The binder, an antibody Fv, covered a largely helical, acid-rich surface and a short loop on a DUF3860 domain-containing protein from a Nitrosopumilales archaeon.

Target sequence: MANDKTADIQARIETLLKGEPLKSYSKEEIIDKLSDSYPNMEVERMLGEMEVSSSMTNSQSHVDSTCRGGTVYFQWR

Starting Fv: VH: EVQLQQSGPELVKPGASVKMSCKASGYTFTDYGMHWVKQKPGQGLEWIGYINLPEDDTKYNEKFKGKATLTSDKSSSTAYMELSSLTSEDSAVYYCARFPGGYYWGQGTLVTVSA VL: DIVMTQSPATLSVTPGDRVSLSCRASQSVRSFLHWYRQKSHESPRLLIKYATSLASGIPSRFSGSGSGSDFTLSINSVEPEDVGVYYCQNNLDQRYTFGSGTKLEIK

Modelled complex:
């Protein structure tokens, strides 16, 4: 695995979302929650990847992303 | 209500060490890291470092490596900073803060290093 | 380390004036820039997070703009309670630095 930190970041985001599955989190809320654990740039990059993955036609992701009023939100499904 | 209550002022001699505390209440202590910030009288803010909870991982501003040591006691929801080998340059107010954003700050601990 | 430079160092204004405070970073911090106000003998208080997001309980006369390396804090009608020192701070890459500060005074 080329970057264990990347997998760790995704797992932490998923843990956050899974802990409150009825809440939609904005990108900023997620970055804010994780900023003491990971560089903000890396969390932002991972959220971009998760957004793309969740929008694919045949996605098996447990993470939904939606855009409301220009803000991207993430939620556990 | 989130509160960060810091220990009282310290008057210490050069070469000594001091350990100050920051007791957190009103939130789950292990959900957030604790940051420490130095402010010399009449001067700006200088970030010292943080302790990330629950793992107690620390990161320091290079300037403070070897000067400051950050620890925590989860059973009492208290973060600590120890300053070693004190000089007059260490005389300052020291804040604890819950980052990111520094939304909650303690009231500050005044350290005066006097021969 | 990223150097945060604020200008002007001191700003003297009349109540009701619109003011703008500048913060420049020595390299891009993207949007990971925050603004604080510190009143005399008090702890700092967050005003703006992530360059543009107004913090809870902060009056709407405060706003933030910019991205990358140039940022502005605006107060659209200064009030006497706004006296204090304003700091910008970045947390781009777990490198936490504060700007030099801008002191806001009322004439």
């Amino acid at each position: 695995m080329a970057n264990d930190k990347t997998a760790d970041i995704q797992a932490r985001i998923e843990t956050l979302l899974k802990g409150e599955p009825l809440k939609s989190y904005s990108k900023e809320e997620i970055i804010d929650k994780l900023s003491d654990s990971y560089p903000n740039m890396e969390v932002e990059r991972m959220l971009g990847e998760m957004e793309v993955s969740s929008s694919m036609t045949n996605s098996q992701s447990h993470v939904d992303s939606t855009c409301r009023g220009g803000t991207v939100y993430f939620q556990w499904r | 209500e989130v509160q960060l209550q810091q220990s009282g002022p310290e008057l210490v001699k050069p070469g000594a060490s001091v350990k100050m505390s920051c007791k957190a209440s009103g939130y789950t202590f292990t959900d957030y890291g604790m940051h420490w910030v130095k402010q010399k009288p009449g001067q700006g803010l200088e970030w010292i470092g943080y302790i990330n909870l629950p793992e107690d991982d620390t990161k320091y501003n290079e300037k403070f490596k070897g000067k400051a040591t950050l620890t925590s006691d989860k059973s009492s929801s208290t973060a600590y900073m120890e300053l070693s080998s004190l000089t007059s340059e260490d005389s300052a107010v020291y804040y604890c803060a819950r980052f990111p954003g520094g939304y909650y700050w303690g009231q500050g601990t005044l350290v005066t290093v006097s021969a | 380390d990223i150097v945060m430079t604020q200008s002007p160092a001191t700003l003297s204004v009349t109540p009701g004036d619109r003011v703008s405070l500048s913060c420049r970073a020595s390299q891009s911090v993207r949007s990971f820039l925050h603004w604080y106000r510190q009143k005399s003998h008090e702890s700092p208080r967050l005003l703006i997070k992530y360059a543009t997001s107004l913090a809870s309980g902060i009056p709407s006369r405060f706003s933030g703009s910019g991205s990358g390396s140039d940022f502005t804090l605006s107060i659209n009608s200064v009030e006497p309670e706004d006296v204090g020192v304003y700091y910008c701070q970045n947390n781009l890459d777990q490198r936490y630095t504060f700007g030099s500060g801008t002191k806001l005074e009322i004439k």

Heavy-chain and light-chain residues are marked HC and LC, and unmarked residues belong to the target. Numbering runs sequentially along each chain. The covered surface stretched from E28 to E44, with Y38 and P39 in the loop. Each candidate was built from the incumbent, the best design up to then, and compared with it. All structures, and the outcomes judged from their interfaces, were computed rather than measured.

## Candidate 1

HC G33S and LC D93N changed a CDR-H1 glycine whose backbone hydrogen-bonded to D36 and a CDR-L3 aspartate resting on P39. The candidate was predicted to bind better and became the incumbent. The serine hydrogen-bonded to D36 and packed against it, while the asparagine added hydrogen bonds to the N40 and M41 backbone. Unlike aspartate, asparagine can donate such bonds, which may have helped.

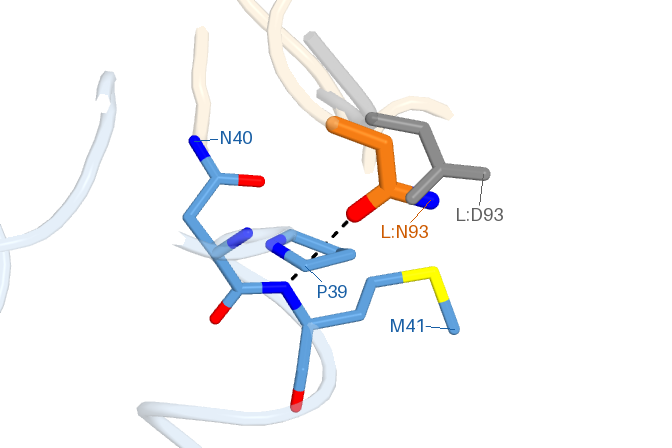
LC D93N, with the old side chain in gray, the new one in orange and target P39, N40 and M41 in blue. The close-ups each come from a single predicted structure, whose polar contacts are dashed; only those that persist from model to model count as bonds in the text.

## Candidate 2

HC Y32Q replaced a CDR-H1 tyrosine hydrogen-bonded to K33, and LC Y50S a CDR-L2 tyrosine that covered E28, I31 and D32. Predicted binding was about the same, so the incumbent stayed. The glutamine only grazed K33, but the serine hydrogen-bonded to E28, and CDR-H3 gained contacts with D32, perhaps offsetting the lost rings.

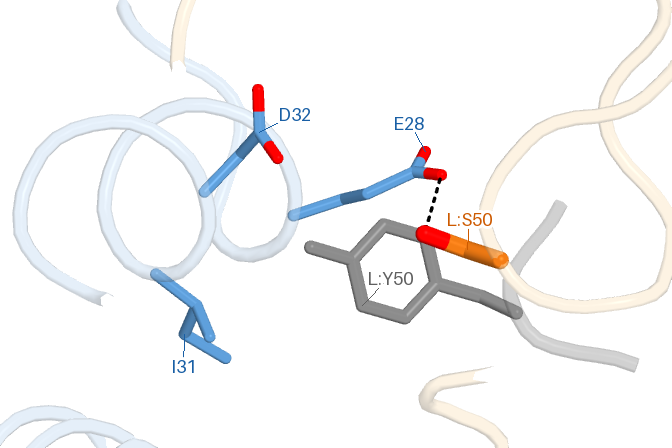
LC Y50S beside target E28, I31 and D32.

## Candidate 3

HC G101L enlarged a CDR-H3 glycine that brushed D32, and LC R30N removed a CDR-L1 arginine that lay on M41 and salt-bridged to E44. This pair was expected to make a far weaker binder and was dropped. No reliable pose emerged. A greasy side chain near charged residues and the missing salt bridge were both plausible causes.

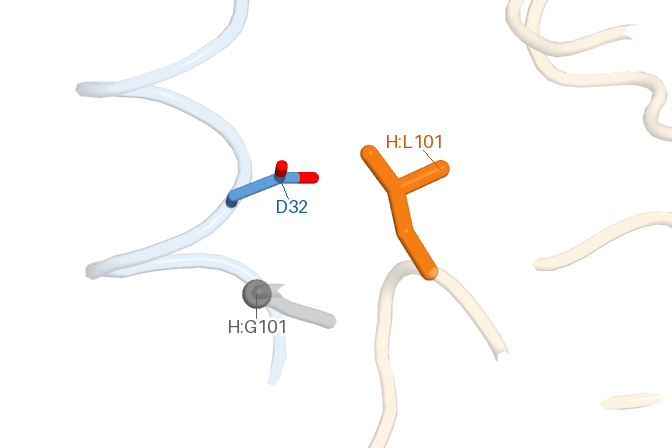
HC G101L near target D32, overlaid on the incumbent's pose.

## Candidate 4

HC Y50H altered a CDR-H2 tyrosine that packed on D36 and hydrogen-bonded to its backbone. LC S53K replaced a CDR-L2 serine hydrogen-bonded to E28. Predicted to bind much worse, the candidate was discarded. Its placement was uncertain, so contacts offered no explanation, even though lysine seemed to complement E28.

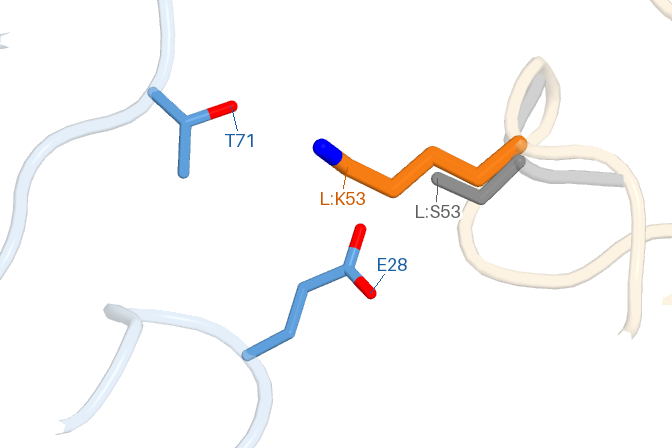
LC S53K near target E28 and T71, overlaid on the incumbent's pose.

## Candidate 5

HC Y50H, again changing the tyrosine on D36, was paired with LC L92Y at a CDR-L3 leucine touching M41. A far weaker binder was expected, and the incumbent stood. Both new residues kept the old contacts, but HC N52 lost its hydrogen bond to S37 and LC F32 left M41. The altered shapes may have disturbed their neighbours.

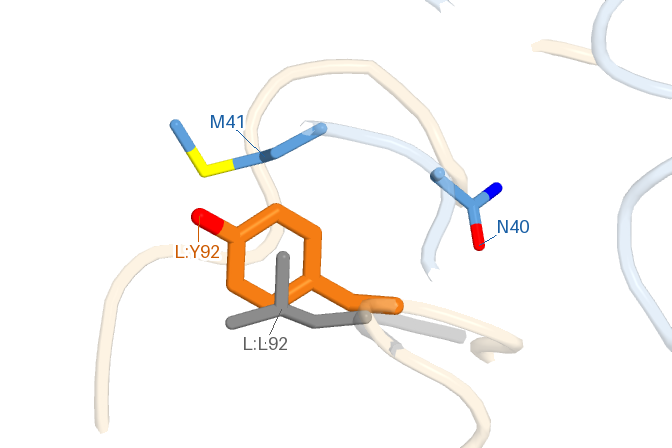
LC L92Y beside target N40 and M41.

## Candidate 6

HC Y50N shortened that same tyrosine on D36, while LC R30Y replaced the arginine contacting M41 and E44. The result was predicted to bind worse and was set aside. The asparagine hardly reached D36, and the new tyrosine kept M41 but could not form the salt bridge. Either loss could have accounted for the decline.

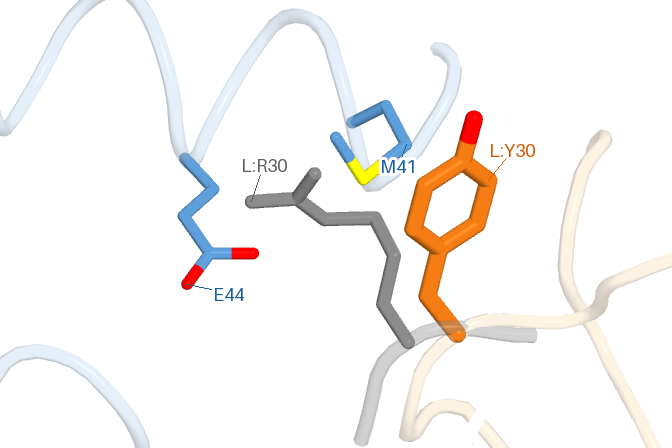
LC R30Y beside target M41 and E44.

## Candidate 7

LC Y50G removed the ring over E28, I31 and D32, and LC L92T shortened the leucine on M41. The prediction was for much worse binding, so neither was kept. The complex had no dependable pose. Since candidate 2 had tolerated serine at LC 50, suspicion fell on the threonine or on glycine's flexibility rather than ring loss alone.

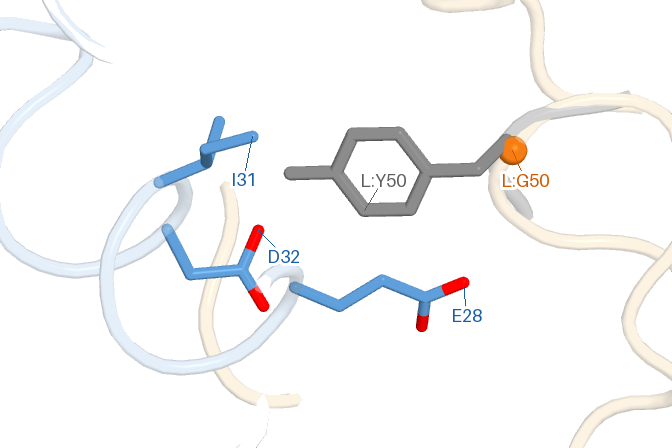
LC Y50G near target E28, I31 and D32, overlaid on the incumbent's pose.

## Candidate 8

LC L92F and LC N93P changed the leucine on M41 and the adjacent asparagine bonded to the N40 and M41 backbone. This candidate was expected to be a far weaker binder and went no further. It could not be placed with confidence. Proline has no hydrogen-bond donor and restricts the backbone, so it may have disrupted CDR-L3.

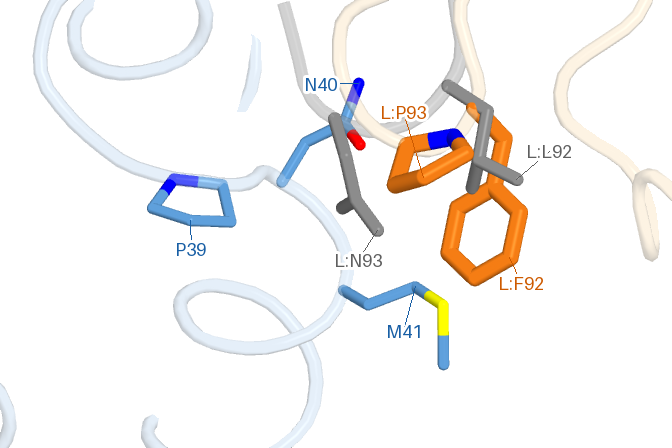
LC L92F and LC N93P near target P39, N40 and M41, overlaid on the incumbent's pose.

## Candidate 9

HC E55L replaced a CDR-H2 glutamate with no lasting target contact. LC F32Y added a hydroxyl to a CDR-L1 ring lying against I31, N40, M41 and E44. Together they were predicted to bind better, giving a new incumbent. The leucine packed on S37, and the tyrosine hydrogen-bonded to E44 and the N40 backbone. These contacts, or shedding a negative charge near an acidic surface, could have explained the gain.

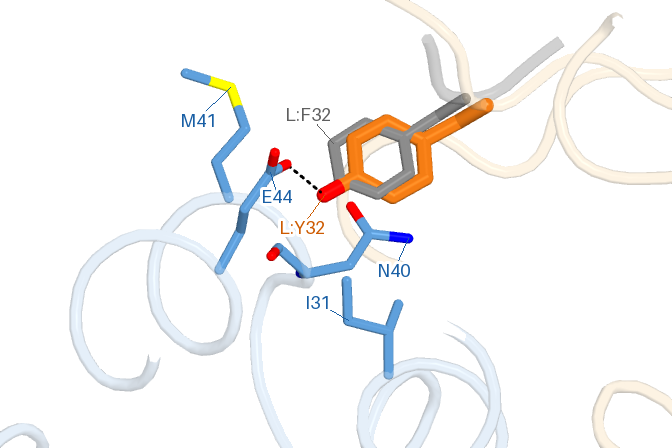
LC F32Y among target I31, N40, M41 and E44.

## Candidate 10

HC G101K lengthened the glycine at the edge of D32, and LC L92Q put a polar side chain in place of the leucine on M41. The candidate was predicted to bind far worse and was rejected. Without a trustworthy pose, the cause was unclear. Lysine may have repelled K33, and glutamine may have suited methionine poorly.

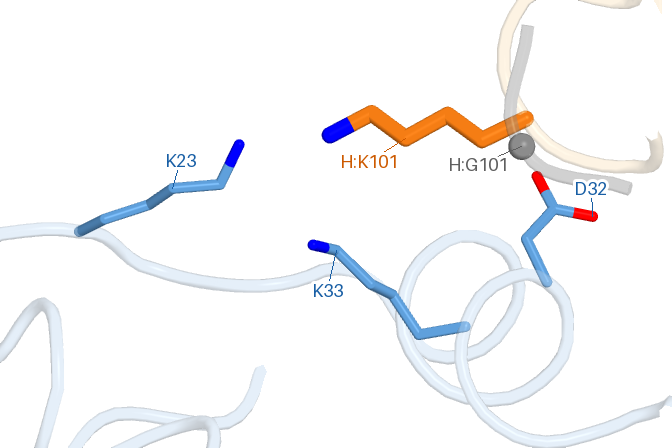
HC G101K near target K23, D32 and K33, overlaid on the incumbent's pose.

## Candidate 11

HC H35D changed a CDR-H1 histidine hydrogen-bonded to D36, and HC N52Q extended a CDR-H2 asparagine that touched D36 and hydrogen-bonded to S37. Expected to be a much weaker binder, it did not displace the incumbent. No convincing pose was found, though an aspartate facing D36 would probably have been repelled.

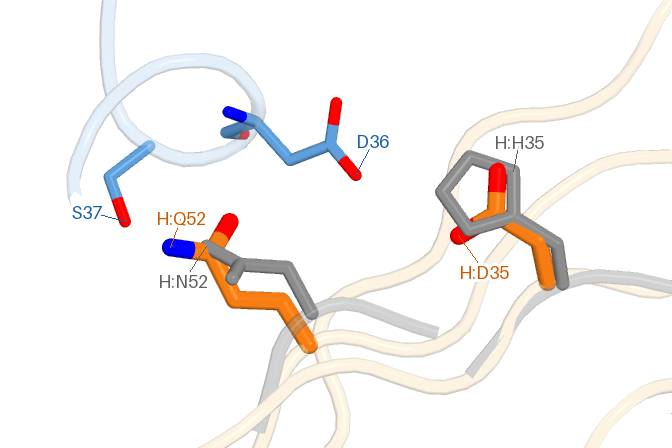
HC H35D and HC N52Q near target D36 and S37, overlaid on the incumbent's pose.

## Candidate 12

In CDR-H3, HC P100Q replaced a proline packed on D32 and D36, and HC G101E replaced the glycine skimming D32. A stronger binder was expected, and both edits were carried forward. The glutamine hydrogen-bonded to the K33 backbone. The glutamate salt-bridged to K33 while its own backbone bonded to D32, and HC Y103 also packed on D32. The pair probably benefited from engaging a positive charge amid the acids.

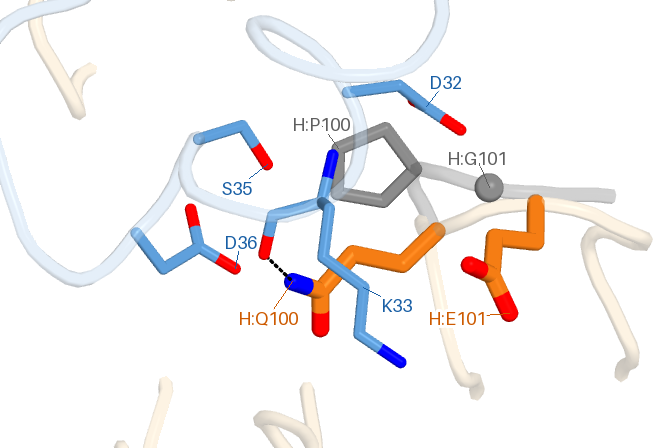
HC P100Q and HC G101E beside target D32, K33, S35 and D36.

## Candidate 13

HC N52G removed the side chain bonded to S37, and HC E101R reversed the charge paired with K33. The incumbent remained, as this candidate was predicted to bind much worse. The glycine made no steady contact, and the arginine kept only the backbone bond to D32. HC Y32 also lost its bond to K33 and HC L55 left S37, suggesting that both anchors had loosened.

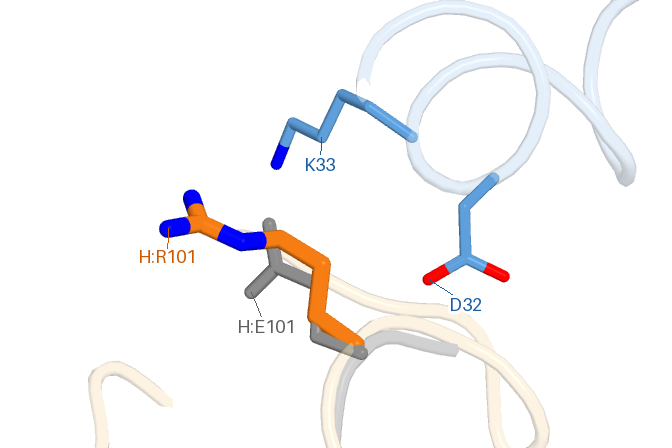
HC E101R beside target D32 and K33.

## Candidate 14

HC F99Y added a hydroxyl to a CDR-H3 ring that scarcely met D32. LC Y96F took one from a CDR-L3 tyrosine hydrogen-bonded to D36. The swap was expected to give a far weaker binder and was abandoned. The pose was unreliable, but depriving D36 of a donor was a plausible cause, as was crowding by the new hydroxyl.

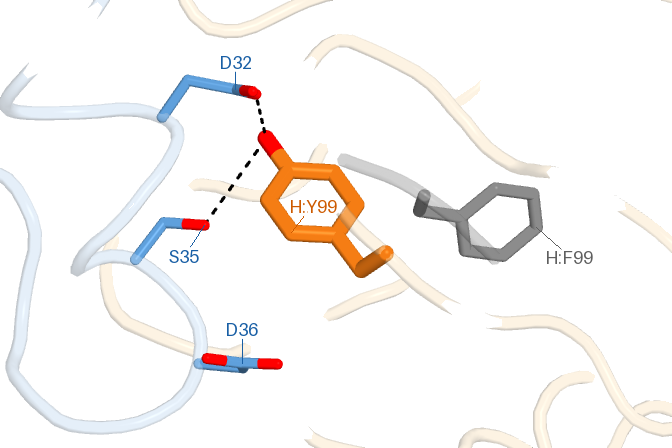
HC F99Y near target D32, S35 and D36, overlaid on the incumbent's pose.

## Candidate 15

HC Y103R replaced a CDR-H3 tyrosine that packed on and hydrogen-bonded to D32. LC N93D reverted the asparagine bonded to the N40 and M41 backbone. Binding was predicted to be far worse, and the edits were not retained. The arginine salt-bridged to D32, but the aspartate kept only a faint contact with P39. As in candidate 1, LC 93 appeared to need a donor.

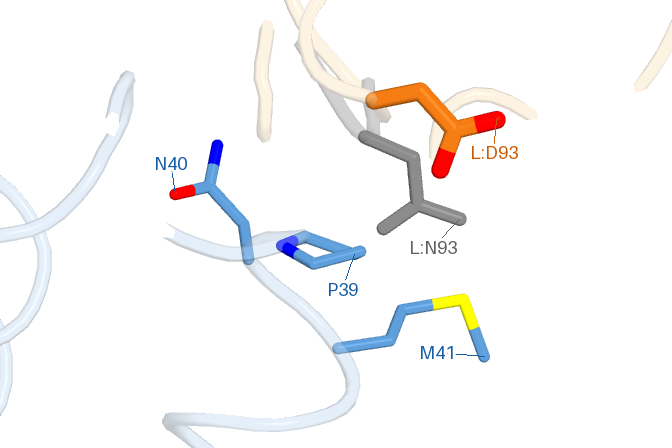
LC N93D beside target P39, N40 and M41.

## Candidate 16

HC H35K replaced the histidine bonded to D36, and LC Y32M the tyrosine bonded to N40 and E44. This too was expected to be a much weaker binder, leaving the incumbent in place. The lysine salt-bridged to D36, but HC Y50 lost its hydrogen bond there. The methionine only packed on I31, N40 and E44. The lost bonds may have outweighed the new charge pair.

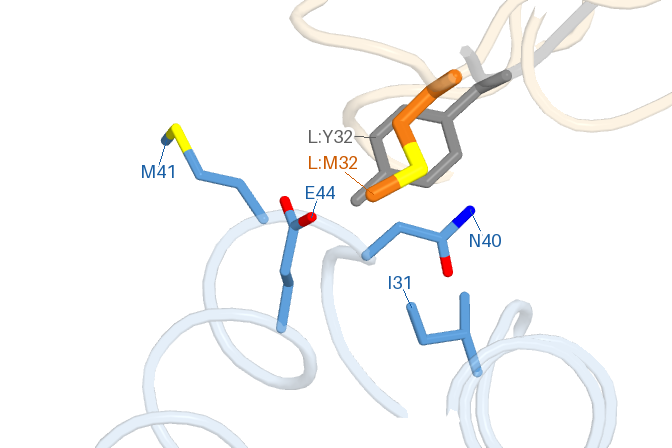
LC Y32M among target I31, N40, M41 and E44.

## Candidate 17

HC Q100K changed the glutamine bonded to the K33 backbone, and LC N93Y the asparagine holding P39, N40 and M41. The candidate was predicted to bind far worse and was not adopted. The lysine salt-bridged to D36 and bonded to the L34 backbone, while the tyrosine merely rested on M41. Hydrogen bonds to K33, S37, N40 and M41 vanished, probably costing more than the lysine gained.

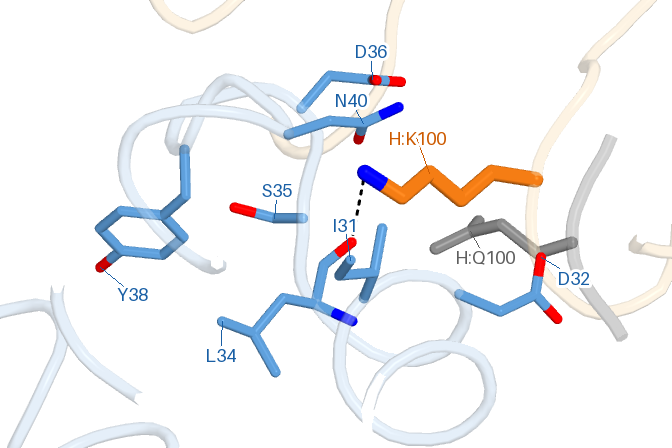
HC Q100K among target I31, D32, L34, S35, D36, Y38 and N40.

## What the predictions favored

Candidate 12 was the best overall, with a confidently modelled interface, and was predicted to bind far better than the start. It carried HC G33S, E55L, P100Q and G101E, plus LC F32Y and D93N.

Final Fv: VH: EVQLQQSGPELVKPGASVKMSCKASGYTFTDYSMHWVKQKPGQGLEWIGYINLPLDDTKYNEKFKGKATLTSDKSSSTAYMELSSLTSEDSAVYYCARFQEGYYWGQGTLVTVSA VL: DIVMTQSPATLSVTPGDRVSLSCRASQSVRSYLHWYRQKSHESPRLLIKYATSLASGIPSRFSGSGSGSDFTLSINSVEPEDVGVYYCQNNLNQRYTFGSGTKLEIK

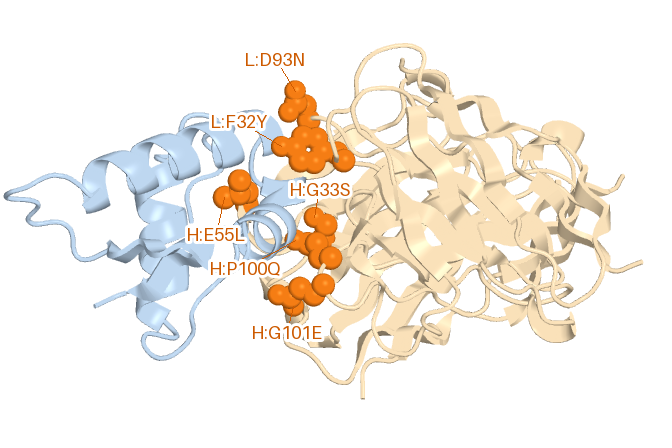
The final complex, with the target in pale blue, the binder in pale orange and side chains that differ from the start as orange spheres.

Because edits came in pairs, preferences at single positions remained inferences. The predictions favored surrounding D36 with hydrogen-bonding side chains: HC S33, HC H35, HC Y50, LC Q94 and LC Y96. K33 suited a glutamate at HC 101 with a glutamine at HC 100, D32 suited a tyrosine at HC 103, and S37 suited HC N52 and HC L55. Around N40, M41 and E44, the favored set was asparagine at LC 93, tyrosine at LC 32, leucine at LC 92 and arginine at LC 30.

The predictions argued against replacing LC L92, LC N93, HC H35 or HC Y50, and against leucine or a positive charge at HC 101. Although this surface was acidic, every candidate that introduced lysine or arginine was predicted to bind far worse, even when a salt bridge formed. Neutral hydrogen-bond donors, with an acid placed opposite K33, were the favored match.